A nanobody against a putative viral RNA-binding domain

A phenylalanine on one of the target's strands sits beside the face of a helix rich in alanine and isoleucine, forming a nonpolar patch with acidic residues around it. The target is a putative RNA-binding domain protein from a viral metagenome, and the binder is a 122-residue nanobody. All structures and binding changes described here come from computer modelling, with nothing measured.

Target sequence: MSSLTNIDSFLYKEATNVLSVTYHSGSIWDYHPVNPETYAALIASESLVRSIHSALRAGTVVGIKKLKDS

Starting nanobody: EVQLQASGGGFVQPGGSLRLSCAASGAISNVLVQGWFRQAPGKEREFVSAIIDDGEVRHYYADSVKGRFTISRDNSKNTVYLQMNSLRAEDTATYYCAWRERYRRGYSPTYWGQGTQVTVSS

Co-folded model of the target and the binder:
Amino acid sequence: MSSLTNIDSFLYKEATNVLSVTYHSGSIWDYHPVNPETYAALIASESLVRSIHSALRAGTVVGIKKLKDS
Amino acid sequence: EVQLQASGGGFVQPGGSLRLSCAASGAISNVLVQGWFRQAPGKEREFVSAIIDDGEVRHYYADSVKGRFTISRDNSKNTVYLQMNSLRAEDTATYYCAWRERYRRGYSPTYWGQGTQVTVSS
């Protein structure tokens, strides 16, 4: 089955362990720390949004909303 | 819609090897992730390995399998492989492959295979 998300695009910055996500709403969030193995698991998951929310709930990553500078 | 068929599982003694295959029924020209996950009874599904093309093609492995498993692909056959060496009892699980397309305006479909059983026991 195809899955739809409210994510428009993303960029992973391996050197800084930051996953930057642009949402359909226009919001841009940076999530960190995201090491390479976590990055692979997140983007291979059935739902990237749900996986990010789970990581936030578990305290393994934090999210920072970006202002118009990306 | 693409369908994935995982195969190559079986029974093997500790220290043995198996090669899993994941073949796609249709062409995916816009693939982002080609990966393997596994789930043992009573446990949550866990990441094993993936090939990710997010601008560069890179290979990723869970720490528990690094040095023992190798992921590869043959684009001409729409097939991804997982070579599993030095197998251990804790590798026993149903192995699932999953492919994800690149995002297009919020759309990024993921396709899952039905799984193939790997059992490592003496």

Numbering runs sequentially along each chain, without an antibody scheme. That phenylalanine is the target's Phe10, and the helix presents Tyr39, Ala40, Ile43 and Ala44. The nanobody covers the helix with CDR1, CDR2 and part of its framework, while CDR3 reaches toward the target's Ile7. Each step makes one or more substitutions in the best design so far and is compared with it.

1. R100K alters a CDR3 arginine that hydrogen-bonds to the target's backbone at Ile43 and Ser45. The variant is predicted to bind more tightly and is carried forward. Lysine keeps the bond to Ser45 but not the one to Ile43, and the nanobody's Asp54 comes against the target's Phe10. A compact amine may suit the carbonyls at the end of the helix, though the contacts alone do not explain the gain.

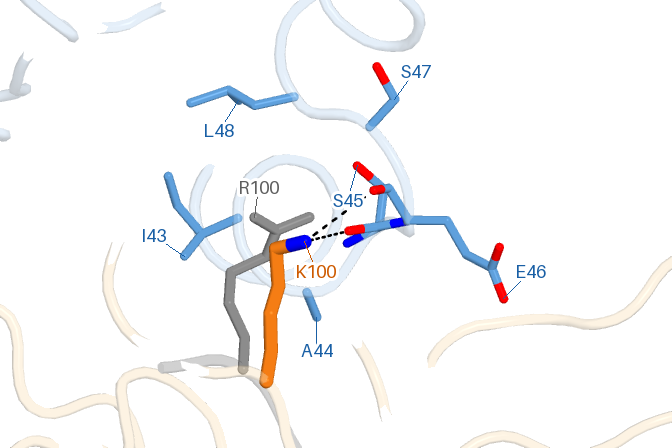
R100K near the target's Ile43 and Ser45, with the old side chain gray, the new one orange and target residues blue. Dashes in these pictures mark polar contacts in a single prediction; the text counts only contacts that most of the models share.

2. I28V + L32F changes two CDR1 residues: Ile28, which has no lasting contact, and Leu32, which lies against the target's Phe10 and Ile43. The pair scores below the best design so far. Val28 stays clear of the target, and Phe32 meets the same partners as leucine. The rigid ring may fit less comfortably, but an effect of Val28 on the loop cannot be excluded.

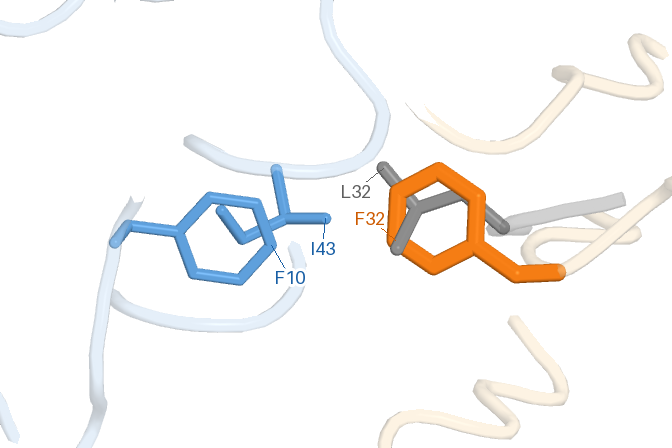
L32F beside the target's Phe10 and Ile43.

3. R58D + K100F + S108F replaces Arg58 in CDR2, which forms a salt bridge with the target's Glu14, along with the backbone-binding Lys100 and the non-contacting Ser108. This design ranks far lower, and the model cannot place it reliably. Aspartate would bring negative charge toward Glu14, and phenylalanine has no side-chain donor for a carbonyl. Either could contribute, as could the ring at 108.

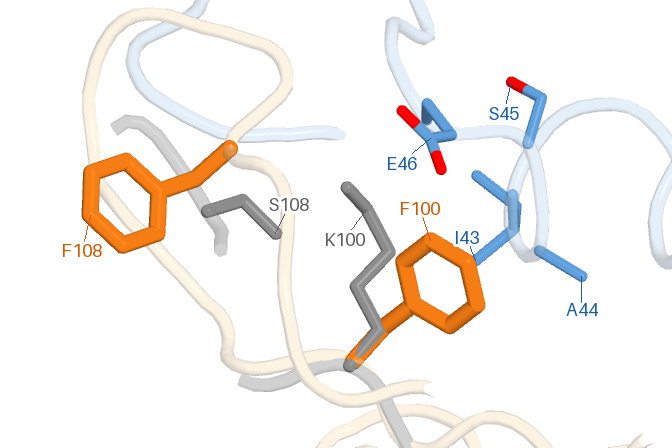
K100F and S108F overlaid on the earlier design's pose, near the target's Ile43 to Glu46.

4. Y103W + G106S acts on CDR3, where Tyr103 rests against the target's Ile7, Phe10 and Leu48, and Gly106 makes a main-chain hydrogen bond with Ile7. Together they are expected to hurt. Trp103 retains Ile7 and Phe10 but loses Leu48, while Ser106 bonds to the target's Thr5 backbone instead of Ile7. The loop seems to sit differently, and neither substitution can be singled out.

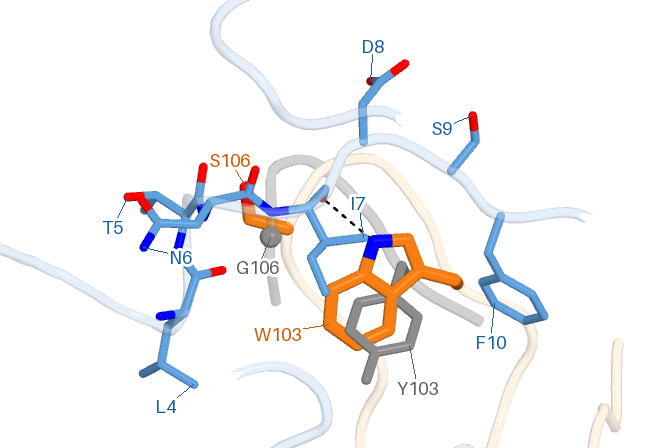
Y103W and G106S along the target's Leu4 to Phe10.

5. I52L swaps one isomer for another in CDR2, where Ile52 nestles against the target's Tyr39, Ala40 and Ile43. The variant is predicted to bind far more weakly, and no dependable pose emerges. Size and hydrophobicity are essentially unchanged, so shape is the likely cause. Isoleucine branches next to the backbone, which favors strand geometry and may put its bulk where the helix can accommodate it.

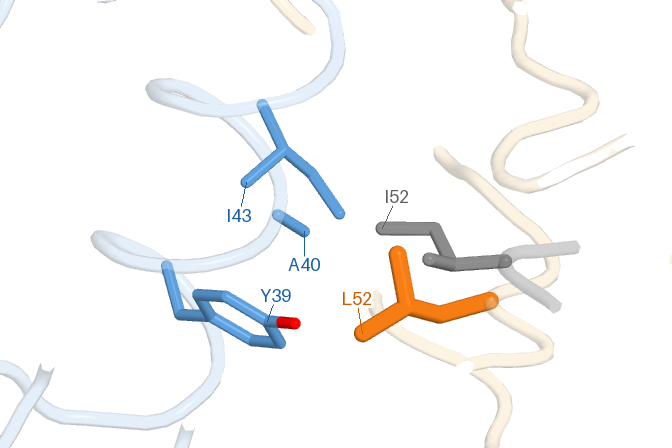
I52L against the target's Tyr39, Ala40 and Ile43.

6. R58T changes only the arginine that pairs with the target's Glu14. The design ranks lower. Thr58 makes no persistent contact, being short and uncharged. Since the substitution is alone, this is good evidence that the salt bridge contributes to predicted binding.

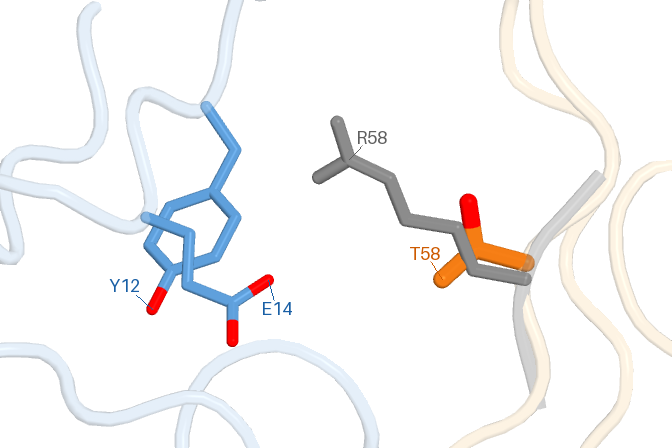
R58T near the target's Tyr12 and Glu14.

7. L32Y + I52E + D54I replaces Leu32 and Ile52, which share the target's Ile43, and Asp54, which touches its Phe10 and hydrogen-bonds to its Tyr39. The result scores far below the best design so far, with its placement uncertain. Glutamate would put a charge against the nonpolar helix face, isoleucine cannot supply the side-chain hydrogen bond, and tyrosine adds bulk. Their shares of the loss are unknown.

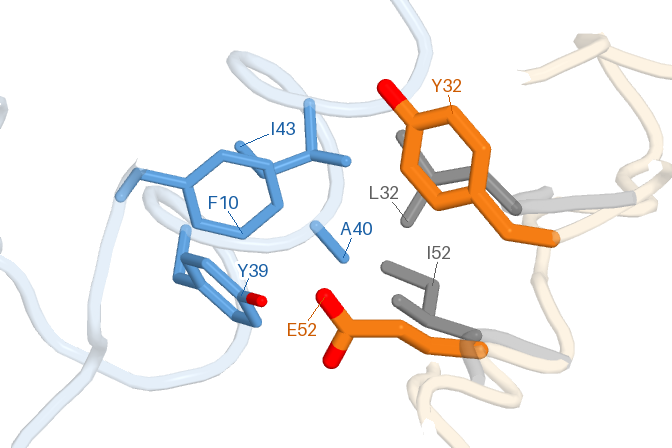
I52E and L32Y overlaid on the earlier design's pose, with the target's Phe10, Tyr39, Ala40 and Ile43.

8. L32I + Y103F makes conservative changes to two nanobody residues that touch the target's Phe10, with Leu32 also meeting Ile43 and Tyr103 meeting Ile7 and Leu48. Binding is predicted to be weaker. The model does not settle on a pose, so there are no new contacts to read. Moving a branch point or removing a hydroxyl could matter, but the cause stays open.

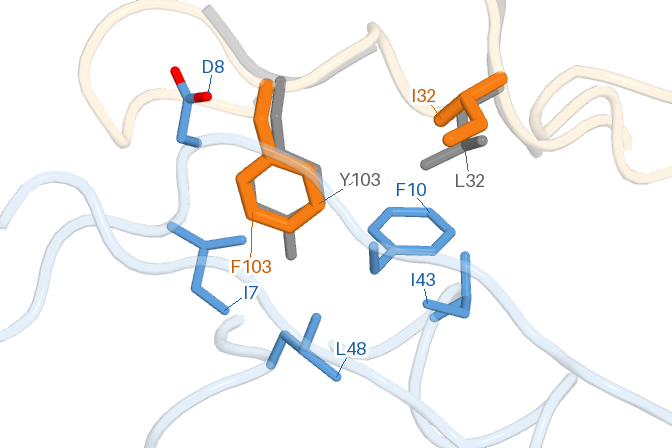
Y103F and L32I among the target's Ile7, Phe10, Ile43 and Leu48.

9. Y103R puts a long, charged side chain in place of the ring lying against the target's Ile7, Phe10 and Leu48. The variant ranks about level, and the best design so far is retained. Arg103 finds no regular partner, and the nanobody's Asp54 loses touch with Phe10. That so much contact can go at no clear cost suggests the tyrosine gains little from this patch.

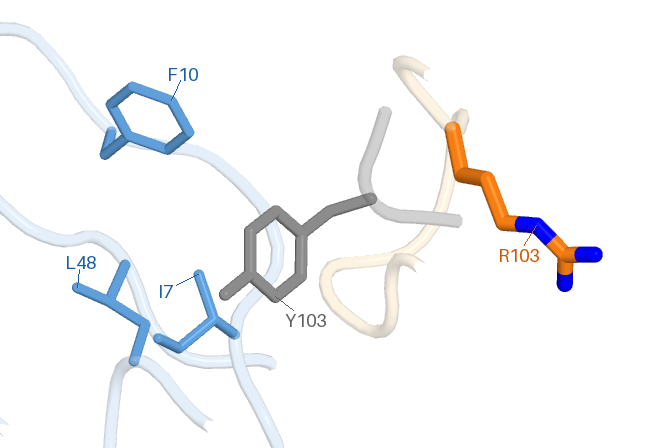
Y103R by the target's Ile7, Phe10 and Leu48.

10. L32K + R58N + Y103D replaces the Glu14-binding Arg58 and puts charges at Leu32 and Tyr103, both neighbors of the target's Phe10. This is expected to hurt greatly, and the complex cannot be modelled with confidence. Asparagine cannot form the salt bridge, and lysine would bring charge to the target's Phe10 and Ile43. Asp103 may add to the cost, although step 9 shows that this position can tolerate a positive charge.

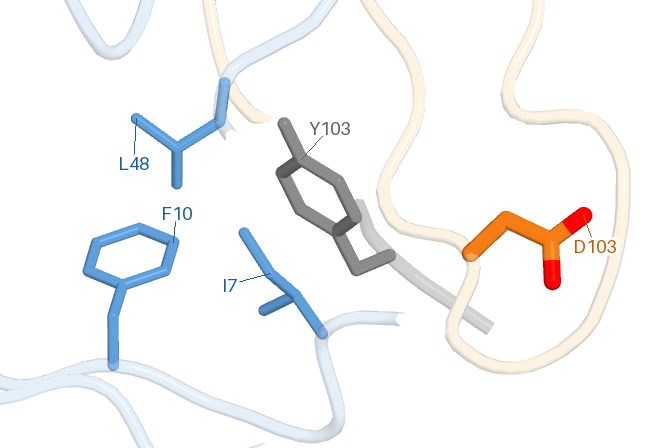
Y103D overlaid on the earlier design's pose, by the target's Ile7, Phe10 and Leu48.

11. Y107F + T110L makes two CDR3 residues more hydrophobic. Tyr107 has no stable contact, and Thr110 only grazes the target's Ser45 and Glu46. The design is predicted to bind far more tightly, and both substitutions are kept. Phe107 now lies against the target's Ile7, Phe10 and Leu48, while the nanobody's Tyr103 gives up Phe10. Leu110 covers the target's Ala44, Ser45 and Glu46. Elsewhere in the nanobody, Arg105 gains a salt bridge to the target's Asp8, Lys100 regains the Ile43 backbone, and Phe47 shifts from Ala41 to Ala44. Losing the hydroxyl may make the ring easier to bury, and leucine offers more nonpolar surface than threonine, but the credit belongs to the pair.

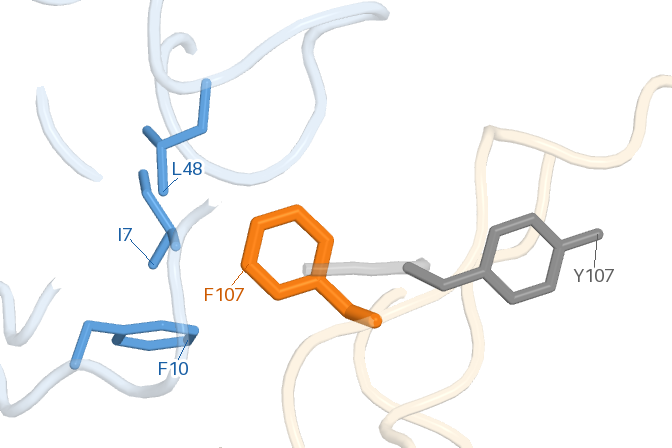
Y107F with the target's Ile7, Phe10 and Leu48, the old binder laid onto the new pose.

12. K100L + G106Y replaces the lysine bonded to the target's backbone at Ile43 and Ser45, and the glycine whose main chain now pairs with its Asp8. The variant ranks far lower and has no trustworthy pose. Leucine, like phenylalanine in step 3, leaves those carbonyls without a side-chain donor. A tyrosine at 106 could also crowd the loop where it approaches the target.

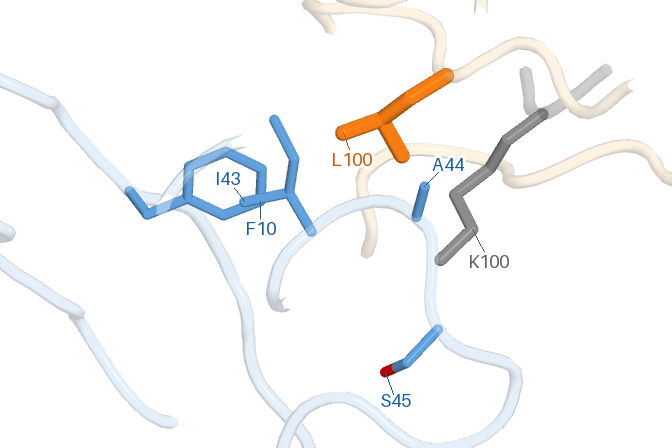
K100L near the target's Phe10, Ile43, Ala44 and Ser45.

13. L32Y + V33E alters adjacent CDR1 residues, with Leu32 touching the target's Phe10 and Ile43, and Val33 its Ile43 and Ala44. Predicted binding is far weaker, and the nanobody's position is unresolved. Burying a carboxylate against isoleucine and alanine would cost it water without offering a counter-charge. That is a plausible explanation, though Tyr32 may contribute too.

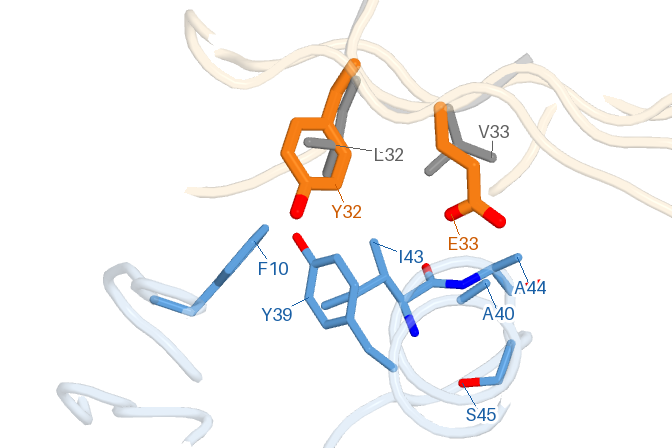
L32Y and V33E overlaid on the earlier design's pose, near the target's Phe10, Ile43 and Ala44.

14. D54N + E101R + G106S changes Asp54, which touches the target's Phe10 and bonds to its Tyr39; Glu101, which has no lasting contact; and Gly106, paired with the target's Asp8 backbone. The combination is expected to help and becomes the best design so far. Asn54 still touches Phe10 and now bonds to its backbone in place of Tyr39, something an amide donor can do. Arg101 remains free, and Ser106 just brushes the target's Ser3, Thr5 and Ile7. The nanobody's Arg105 adds a backbone hydrogen bond to the target's His24, and Phe47 moves from Ala44 to Glu37. Its Phe107 loses Leu48, and its Trp112 no longer rests against Glu46. A more positive binder may suit this acid-fringed site, but no substitution is isolated, and G106S also appeared in the lower-ranking step 4.

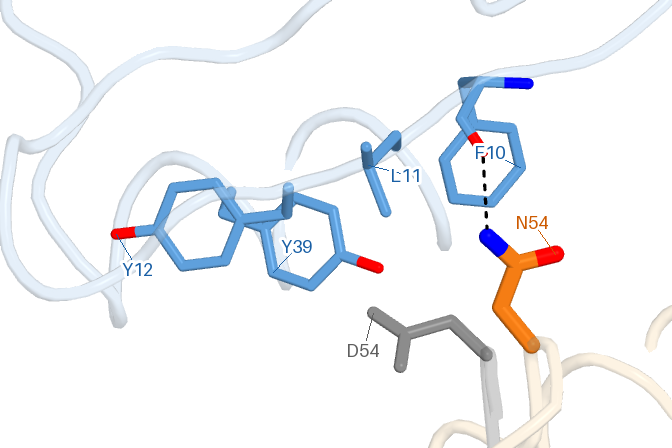
D54N beside the target's Phe10, Leu11, Tyr12 and Tyr39.

15. R105H + S106H + F107W rewrites a stretch of CDR3. Arg105 engages the target's Asp8 and His24, Ser106 skims its N-terminal segment, and Phe107 lies against its Ile7 and Phe10. The variant scores below the best design so far. His105 keeps the backbone bond to His24 but loses the Asp8 salt bridge and the side-chain packing, and His106 has no regular contact. Trp107 reaches Leu48 as well as Ile7 and Phe10. Histidine is shorter than arginine and mostly neutral, so the missing salt bridge is a likely contributor.

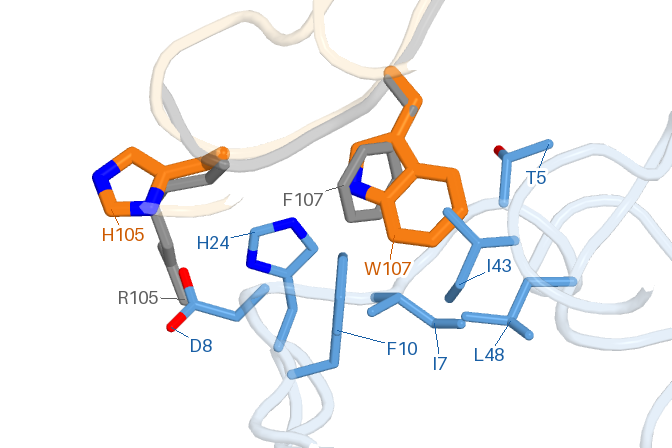
F107W and R105H with the target's Ile7, Asp8, Phe10, His24 and Leu48.

16. L32Y + R105L + L110E touches three parts of the interface: Leu32 at the target's Phe10 and Ile43, Arg105 at its Asp8 and His24, and Leu110 at its Ala44 to Glu46. These substitutions are expected to hurt badly, and the model gives no firm placement. Leu105 cannot pair with Asp8, Glu110 would sit near the like-charged Glu46, and Tyr32 again adds bulk. Any or all could be responsible.

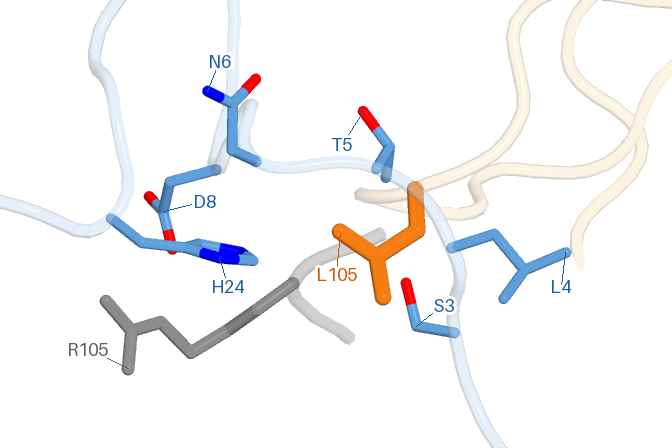
R105L overlaid on the earlier design's pose, near the target's Thr5, Asp8 and His24.

17. I52L returns in the current background, where Ile52 still meets the target's Tyr39, Ala40 and Ile43. It ranks lower, though less severely than in step 5. This time there is a pose, and leucine touches the same residues. The intervening changes may help hold the complex together, while the repeated loss points to a preference for isoleucine's shape.

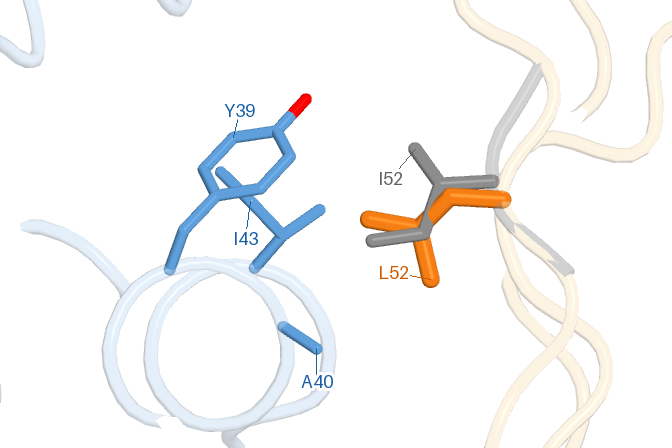
I52L with the target's Tyr39, Ala40 and Ile43.

18. Y103H + L110F changes Tyr103, by now without a stable contact, and Leu110, which covers the target's Ala44, Ser45 and Glu46. The design is predicted to bind far more weakly. His103 only grazes the target's Ile7, and Phe110 keeps leucine's partners. Further away, the nanobody's Arg105 loses its bonds to Asp8 and His24, its Phe47 moves from Glu37 to Ala44, and its Asp63 comes against the like-charged Glu37. One or both substitutions appear to shift CDR3 and the seating of the nanobody.

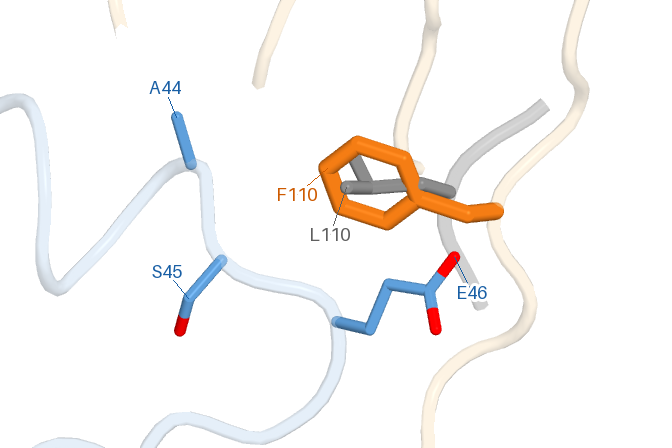
L110F over the target's Ala44, Ser45 and Glu46.

The best design overall is the one from step 14, carrying D54N + R100K + E101R + G106S + Y107F + T110L. It ranks far higher than the starting nanobody, and its interface is modelled with confidence.

Final nanobody: EVQLQASGGGFVQPGGSLRLSCAASGAISNVLVQGWFRQAPGKEREFVSAIIDNGEVRHYYADSVKGRFTISRDNSKNTVYLQMNSLRAEDTATYYCAWKRRYRRSFSPLYWGQGTQVTVSS

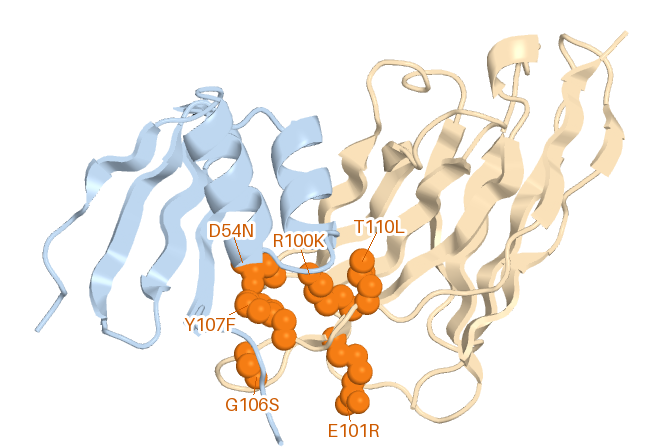
The final complex, with the target pale blue, the binder pale orange and the side chains that differ from the start as orange spheres.

For this target, the predictions favor close-fitting nonpolar side chains over Phe10 and the helix face. On the nanobody these are Leu32, Val33 and Ile52, supported by the framework's Phe37, Phe47 and Tyr60. The evidence is most direct for isoleucine at 52, since 32 and 33 change only in combinations. The largest predicted gain comes from Phe107 and Leu110 together, covering the target's Ile7 and Phe10 on one side and Ala44 to Glu46 on the other.

Around that core, the model favors positive charges and hydrogen-bond donors: Arg58 for the target's Glu14, Arg105 for its Asp8, and Lys100 for the backbone at the end of the helix. Asn54, bonded to the target's Phe10 backbone, belongs to a favorable combination. Position 103 accepts arginine in an earlier background and contributes no steady contact at the end.

The predictions argue against charges on the nonpolar patch, acids near the target's Glu14 or Glu46, and hydrophobic replacements for Lys100. Larger rings at nanobody positions 32, 107 and 110 appear only in lower-ranking combinations, even when they keep the same partners, which suggests that fit matters more here than bulk.